Researcher: The target is a DUF2283 domain-containing protein, with this sequence: MEMRIEIDKEVDAAYIYFKEISPGEVKKTISLNESINIDLDKDGKTIGIEILDASENLPISALKSLKANN

The starting nanobody, numbered sequentially like the target, is: DVQLVESGGGLVQAGGSLRLSCAASGFTFSDYRMYWGRQAPGKGREWVSGISANGDATAYASSVKGRFTISRDNAKNTLYLQMNNLKPEDTALYYCAKQTEGGAYHFYWGQGTQVTVSS

The two are predicted to dock like this:
């Protein structure tokens, strides 16, 4: 399993991958709130989470780790 | 080749409406989350709205929520942004974007369509 989190610093958005995601593999997306979307596969398993406005929606320790490693 | 071609921009008075379109080609449109972003003069590019691959989830930047509506027609490979109650601060080059594949989480941006809102 290759779980990872990535950030696009230009638009301040992050994505948590629970696995590599192939095109079309996301079959349903559930909005948790204004900034957080949960991506599910055909079996209802969570395969990723999109976090918009990452600077407002992740703890500062996570942001520091992500920005240092990117 | 991935192509994103935006259209529907123009000059509009404050309080007015515009509908932007983005014609997509070179990839399986229905497989990808899509976005609108914008860049005002002298500023960096910012996200405006996003929509899931099948359209079941949408997101909006706080500055446009309640005024803008994102939609998609997967049969026509087209993304839309309905912009209502436009304000001068909405003046920007508006871009269609898709999430890229591969090792990094990035956005693939179109060429943009200009929206100018006069007071």
């Amino acid at each position: 399993m290759e779980m990872r989190i990535e950030i696009d610093k230009e638009v301040d958005a992050a994505y948590i991958y629970f696995k590599e995601i192939s095109p079309g593999e996301v079959k349903k997306t559930i909005s948790l709130n204004e900034s957080i979307n949960i991506d599910l596969d055909k079996d209802g398993k969570t395969i990723g989470i999109e976090i918009l406005d990452a600077s407002e929606n992740l703890p500062i320790s996570a942001l520091k780790s992500l920005k240092a490693n990117n | 080749d991935v192509q994103l071609v935006e259209s529907g921009g123009g000059l509009v008075q404050a309080g007015g409406s515009l509908r932007l379109s983005c014609a997509a080609s070179g990839f399986t449109f229905s497989d990808y989350r899509m976005y609108w972003g914008r860049q005002a003069p002298g500023k960096g590019r910012e996200w405006v709205s996003g929509i899931s691959a099948n359209g079941d989830a949408t997101a909006y930047a706080s500055s446009v929520k309640g005024r803008f509506t994102i939609s998609r027609d997967n049969a026509k490979n087209t993304l839309y942004l309905q912009m209502n109650n436009l304000k001068p601060e909405d003046t920007a080059l508006y871009y269609c974007a898709k999430q890229t594949e591969g090792g990094a989480y990035h956005f693939y941006w179109g060429q943009g369509t200009q929206v100018t809102v006069s007071s």

Modeller: All structures and binding outcomes here are computed, and would need confirming by experiment.

Researcher: Is Y32S+Y35L+A104W worth synthesizing if I want tighter binding?

Modeller: No, it is predicted to bind worse. In the starting nanobody, Tyr32 rests on target Pro23, Tyr35 hydrogen-bonds to target Glu50, and Ala104 grazes target Glu6. The mutant has no reliable pose. Leucine cannot make that hydrogen bond, but any of the three mutations could be responsible.

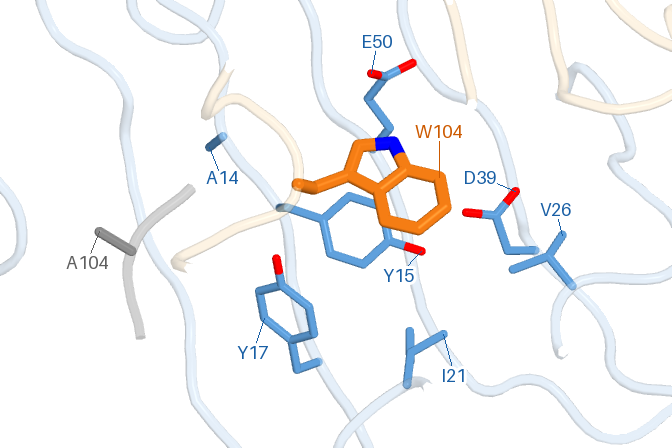
A104W overlaid on the earlier pose near target Tyr15, Tyr17 and Glu50, with the old side chain gray, the new one orange and target residues blue. The close-ups each come from a single predicted structure, whose polar contacts are dashed; only those that persist from model to model count as bonds in the text.

Researcher: How does N54W+A104R+H106N affect the favourability of binding?

Modeller: It is essentially unaffected in the prediction, so the starting design remains the current lead. Binder Trp54 trades a hydrogen bond to the target's Lys27 backbone for one to its Val26 backbone, and lies against Lys27. Binder positions 104 and 106 stay marginal.

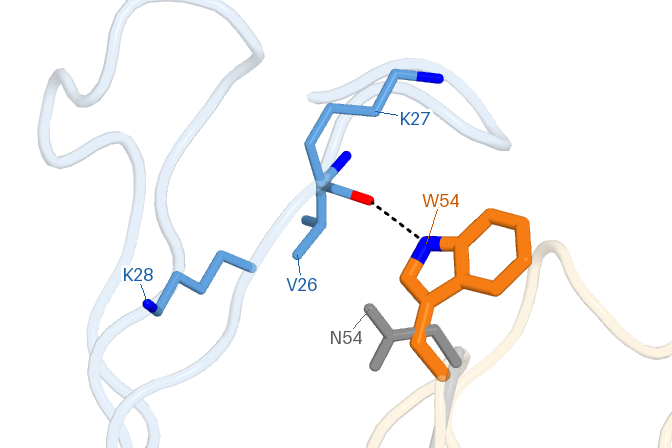
N54W beside target Val26, Lys27 and Lys28.

Researcher: Rate Y105F as a modification.

Modeller: Harmful, the prediction says. Binder Tyr105 lies across target residues 6 to 8 and 13 to 15, and hydrogen-bonds to target Glu50. Phenylalanine lacks only the hydroxyl, yet the mutant cannot be placed with confidence, suggesting that this bond matters in the starting design.

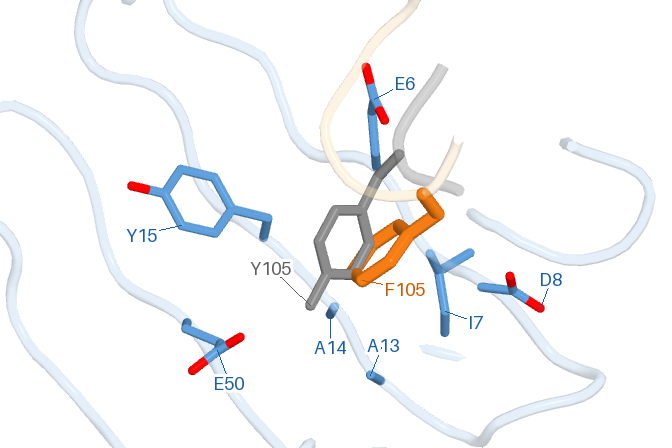
Y105F among target Glu6, Tyr15 and Glu50.

Researcher: Does A104G outperform the current lead?

Modeller: No, it is expected to underperform. Binder Ala104 only brushes target Glu6, whereas glycine makes a backbone hydrogen bond to target Tyr17, and binder Trp47 gains contact with target Val11. These contacts don't explain the decline.

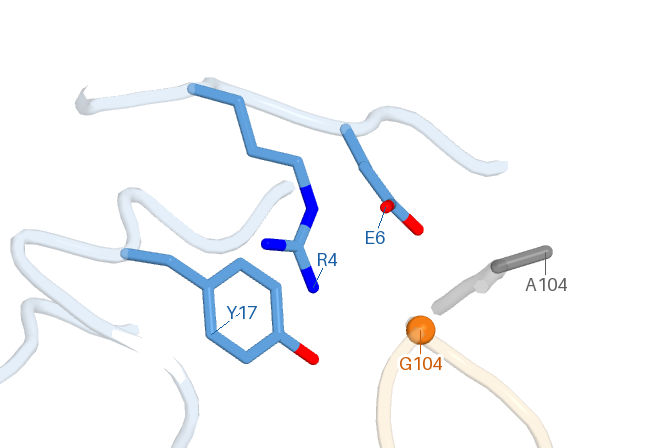
A104G near target Arg4, Glu6 and Tyr17.

Researcher: Would R33N+A104N be worth making?

Modeller: No, its predicted binding is far worse. Binder Arg33 forms salt bridges with target Asp39 and Glu50, which a short, neutral asparagine cannot replace. That is a plausible cause, though no dependable pose emerges and A104N may contribute.

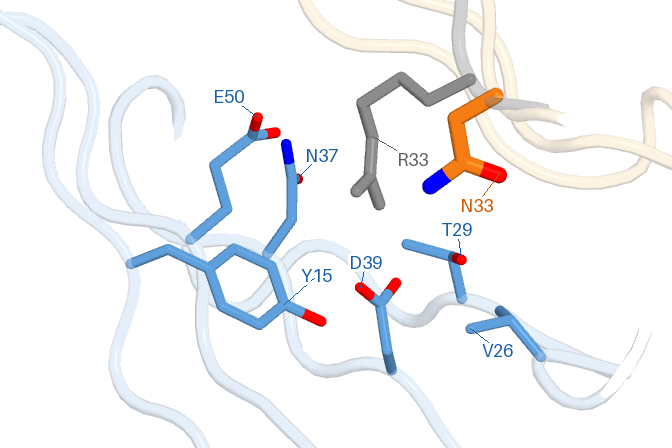
R33N with target Asn37, Asp39 and Glu50.

Researcher: What does D31Y do to the favourability of binding?

Modeller: It goes up in the prediction, and this mutant becomes the current lead. Binder Tyr31 meets target Pro23 and Gly24, as aspartate does, while binder Tyr32 eases off Pro23. An aromatic ring probably suits this small, uncharged patch better than a carboxylate.

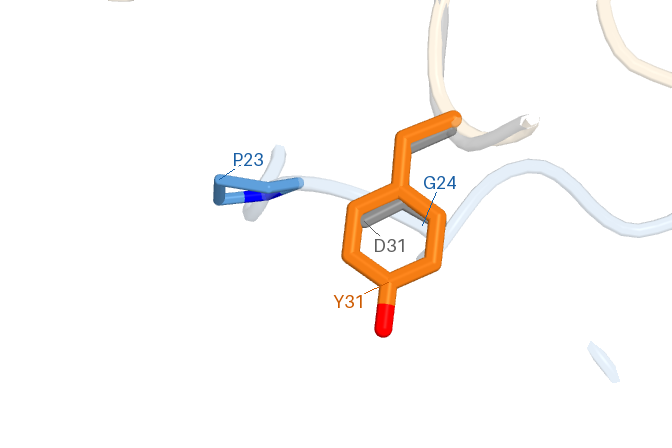
D31Y beside target Pro23 and Gly24.

Researcher: How would you rate R33K+A57E+Y105I?

Modeller: Very harmful to predicted binding. With no trustworthy pose, I can only infer why. Lysine may not bridge target Asp39 and Glu50 as arginine does, glutamate adds bulk and charge beside target Thr29, and isoleucine removes the binder's broad ring at 105.

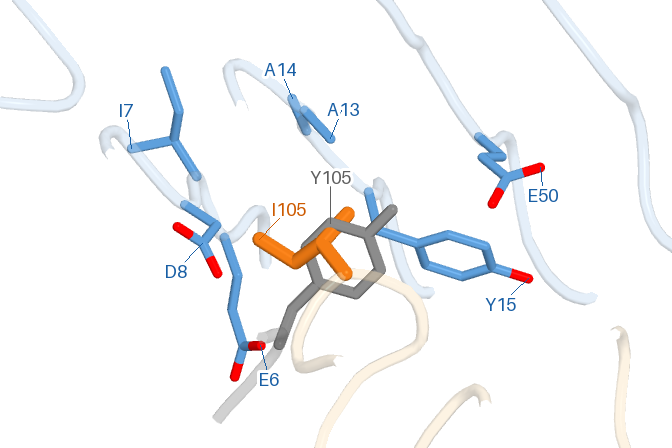
Y105I among target Ile7, Ala13, Tyr15 and Glu50.

Researcher: Is it fair to say E101L+G102D beats the current lead?

Modeller: Yes, it is predicted to bind better, and both mutations carry forward. Binder Glu101 only skims target residues 21 to 23, whereas Leu101 nestles against target Tyr15 and Ile21 and bonds through its backbone to Tyr17. Binder position 102 exchanges a backbone bond to target Arg4 for contact with Pro23. Binder Gln99 gains a hydrogen bond to target Glu50, while binder Arg33 loses its bridge to target Asp39. Hydrophobic burial may drive the gain, but neither mutation is isolated.

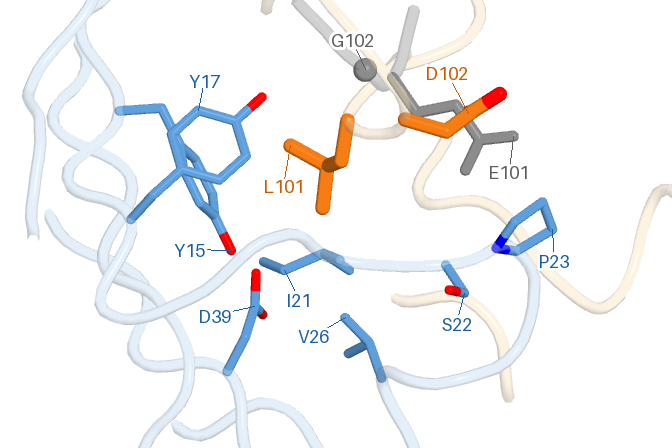
E101L+G102D with target Tyr15, Tyr17, Ile21 and Pro23.

Researcher: Should I synthesize Y32N+R33L+Y105K for tighter binding?

Modeller: No, it is expected to bind far worse, and its placement is uncertain. Binder Tyr32 and Arg33 make only light contact in the current lead, while Tyr105 is extensively packed. Putting a charged lysine in that ring's place is a likely cost, though the other mutations may add to it.

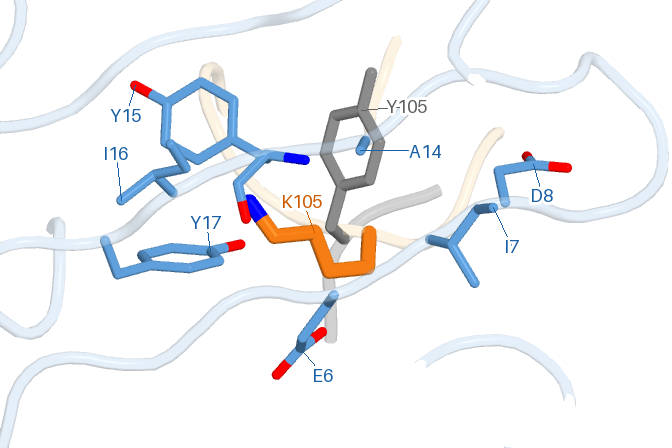
Y105K overlaid on the earlier pose near target Glu6, Tyr15 and Tyr17.

Researcher: How does binding favourability respond to G103E+Y105F+F107L?

Modeller: It is about unchanged in the prediction, so the current lead stays. Binder Glu103 keeps the backbone bond to target Arg4, and Leu107 holds target Val11 but lets go of Ala13. Binder Phe105 loses target Glu50, while binder Arg33 packs there again and regains its bridge to target Asp39, perhaps compensating.

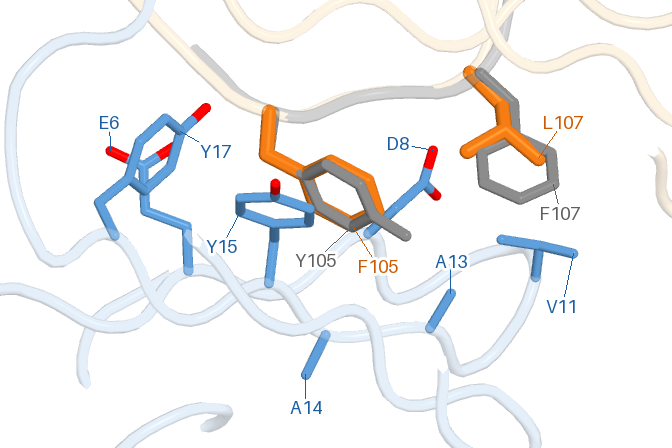
Y105F+F107L with target Asp8, Val11, Ala13 and Tyr15.

Researcher: Give me your rating of Y35V+T100P+L101F.

Modeller: Strongly harmful, as modelled. Binder Val35 loses tyrosine's hydrogen bond to target Glu50 and its contact with Leu52. Binder Phe101 gives up leucine's close packing and backbone bond to target Tyr17, and Pro100 may distort the binder's loop. Several contacts with target Glu34 also disappear, so no single cause stands out.

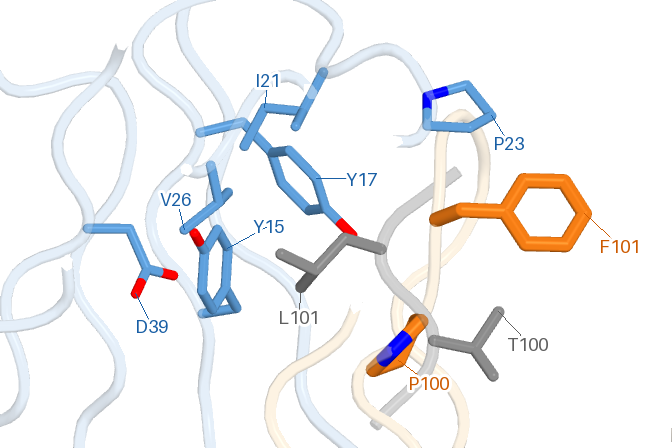
T100P+L101F near target Tyr15, Tyr17 and Ile21.

Researcher: Does Y31W+L101W surpass the current lead?

Modeller: No, its predicted binding is weaker. Binder Trp31 stays on target Pro23 and Gly24. Binder Trp101 touches more target residues than leucine but lacks the backbone bond to target Tyr17, and binder Gln99 loses its bond to target Glu50. The added bulk may compromise the fit.

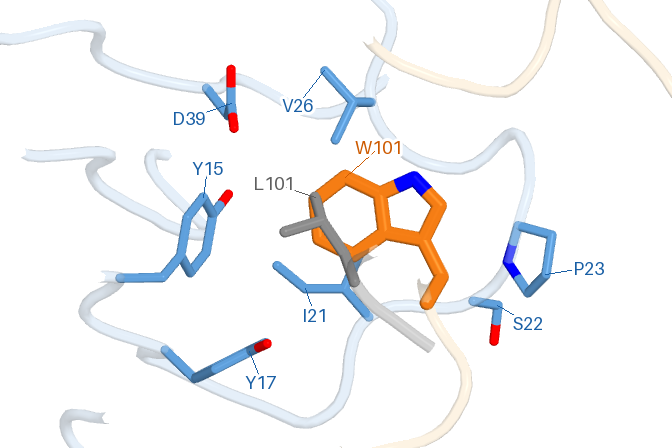
L101W among target Tyr15, Tyr17, Ile21, Pro23 and Val26.

Researcher: Is Y31D+G103P+Y105F a candidate for synthesis?

Modeller: No, it is computed to bind worse. Binder Pro103 preserves the backbone bond to target Arg4, Phe105 loses the hydrogen bond to target Glu50, and Asp31 returns a charge to target Pro23 and Gly24. Undoing the earlier gain at 31 plausibly contributes.

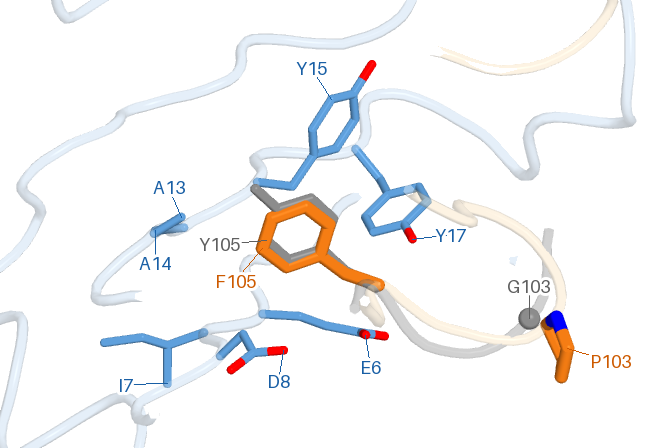
G103P+Y105F near target Glu6, Tyr15 and Tyr17.

Researcher: What happens to binding favourability with just Y31D+Y105F?

Modeller: It goes down in the prediction, so the decline doesn't require the proline. Binder Asp31 keeps the same partners, while Phe105 loses target Glu50 and Ile7. Since Y105F is tolerated alongside G103E+F107L, I suspect the loss of the binder's Tyr31 ring.

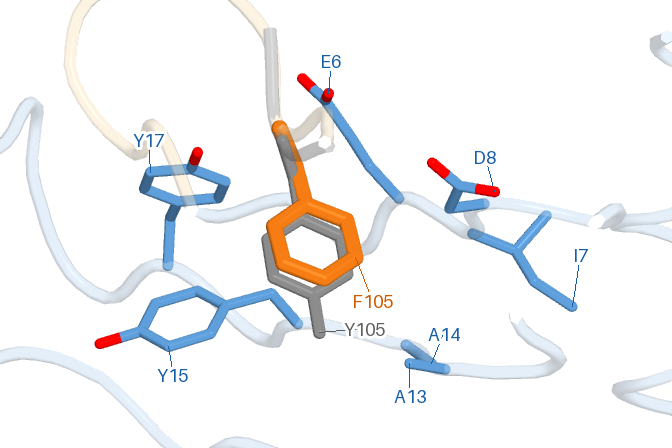
Y105F beside target Ile7, Tyr15 and Tyr17.

Researcher: How do you rate G55S+A104G+Y105F?

Modeller: Beneficial in the prediction, and it becomes the current lead. Binder Ser55 has no persistent target contact, and Gly104 makes only glancing ones. Binder Phe105 loses target Glu50 but retains its other packing and backbone bonds. Binder Arg33 regains its bridge to target Asp39, and binder Ser52 settles against target Thr29. A104G and Y105F each hurt the starting design, so context seems to matter, but the contacts don't reveal which mutation helps.

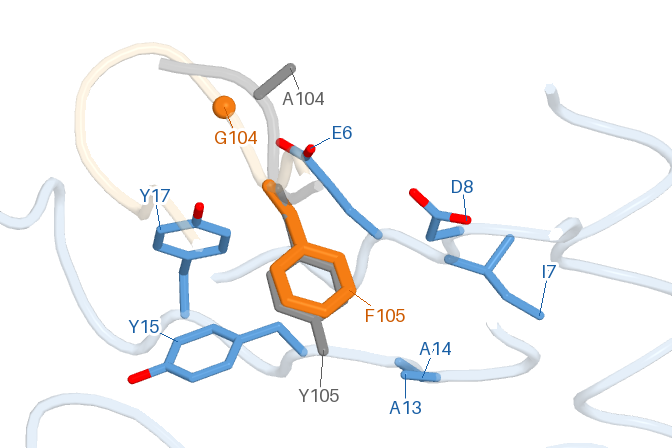
A104G+Y105F with target Glu6, Ala14, Tyr15 and Tyr17.

Researcher: Would you say Y31N+A57S outperforms the current lead?

Modeller: No, it is predicted to fall far short. Binder Ser57 adds a hydrogen bond to target Ser31, and binder Asn31 still meets target Pro23 and Gly24. However, binder Arg33, Arg45 and Trp47 each lose an interaction, with target Glu50, Glu10 and Asp53 respectively. Those losses and the missing ring may outweigh the new bond.

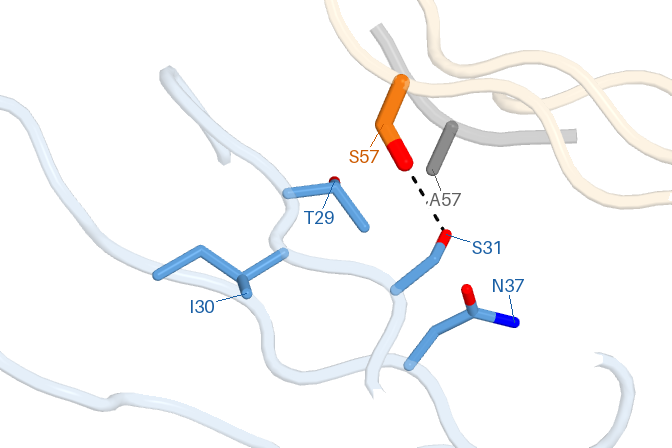
A57S near target Thr29, Ser31 and Asn37.

Researcher: Is F107L alone worth synthesizing?

Modeller: Probably not; predicted binding looks unchanged, and the current lead stays. Binder Phe107 lies against target Asp8 and Val11. Leucine keeps the Val11 contact and bonds through its backbone to Asp8, so a smaller hydrophobic side chain seems sufficient.

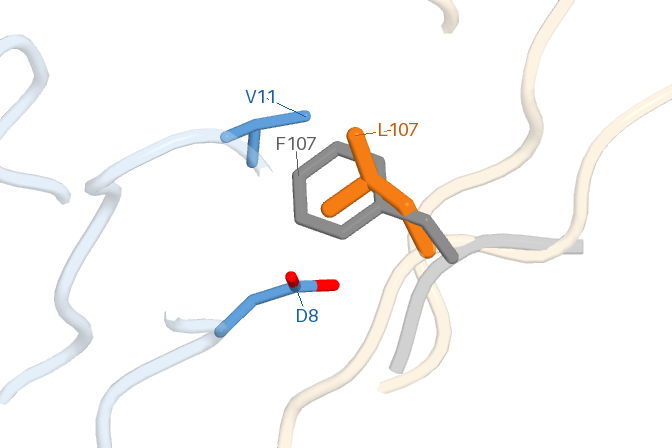
F107L beside target Asp8 and Val11.

Researcher: Which design is best overall?

Modeller: The one carrying D31Y+G55S+E101L+G102D+A104G+Y105F, which has a confidently modelled interface and far better predicted binding than the start: DVQLVESGGGLVQAGGSLRLSCAASGFTFSYYRMYWGRQAPGKGREWVSGISANSDATAYASSVKGRFTISRDNAKNTLYLQMNNLKPEDTALYYCAKQTLDGGFHFYWGQGTQVTVSS

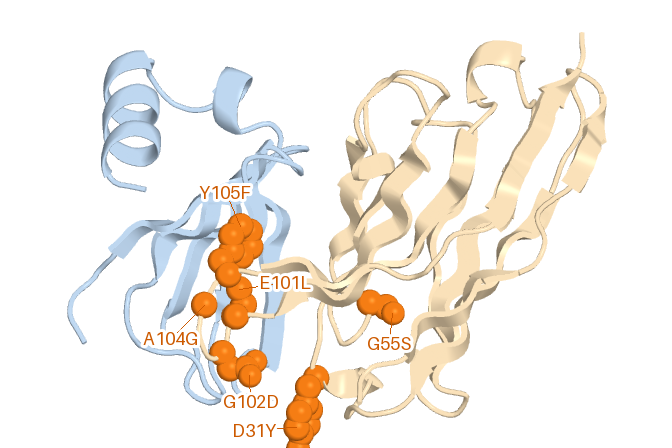
The final complex, with the target pale blue, the binder pale orange and side chains that differ from the start as orange spheres.

Researcher: What does this target want from a binder?

Modeller: The predictions favour nonpolar packing supported by backbone hydrogen bonds. On the binder, that means Tyr31 against target Pro23 and Gly24, Leu101 against target Tyr15, Tyr17 and Ile21 with binder Asp102 alongside, and an aromatic ring at 105 across the target's strands. Phenylalanine serves there only in some backgrounds, while binder position 107 accepts phenylalanine or leucine against target Val11.

They also favour keeping partners for the target's acidic residues: binder Arg33 for Asp39 and Glu50, and binder Tyr35 for Glu50. Every mutant replacing either fares worse, though always with other mutations present. On these predictions, avoid small polar residues at binder position 31, nonaromatic ones at 105 and bulky rings at 101, and don't assume that an extra contact means tighter binding.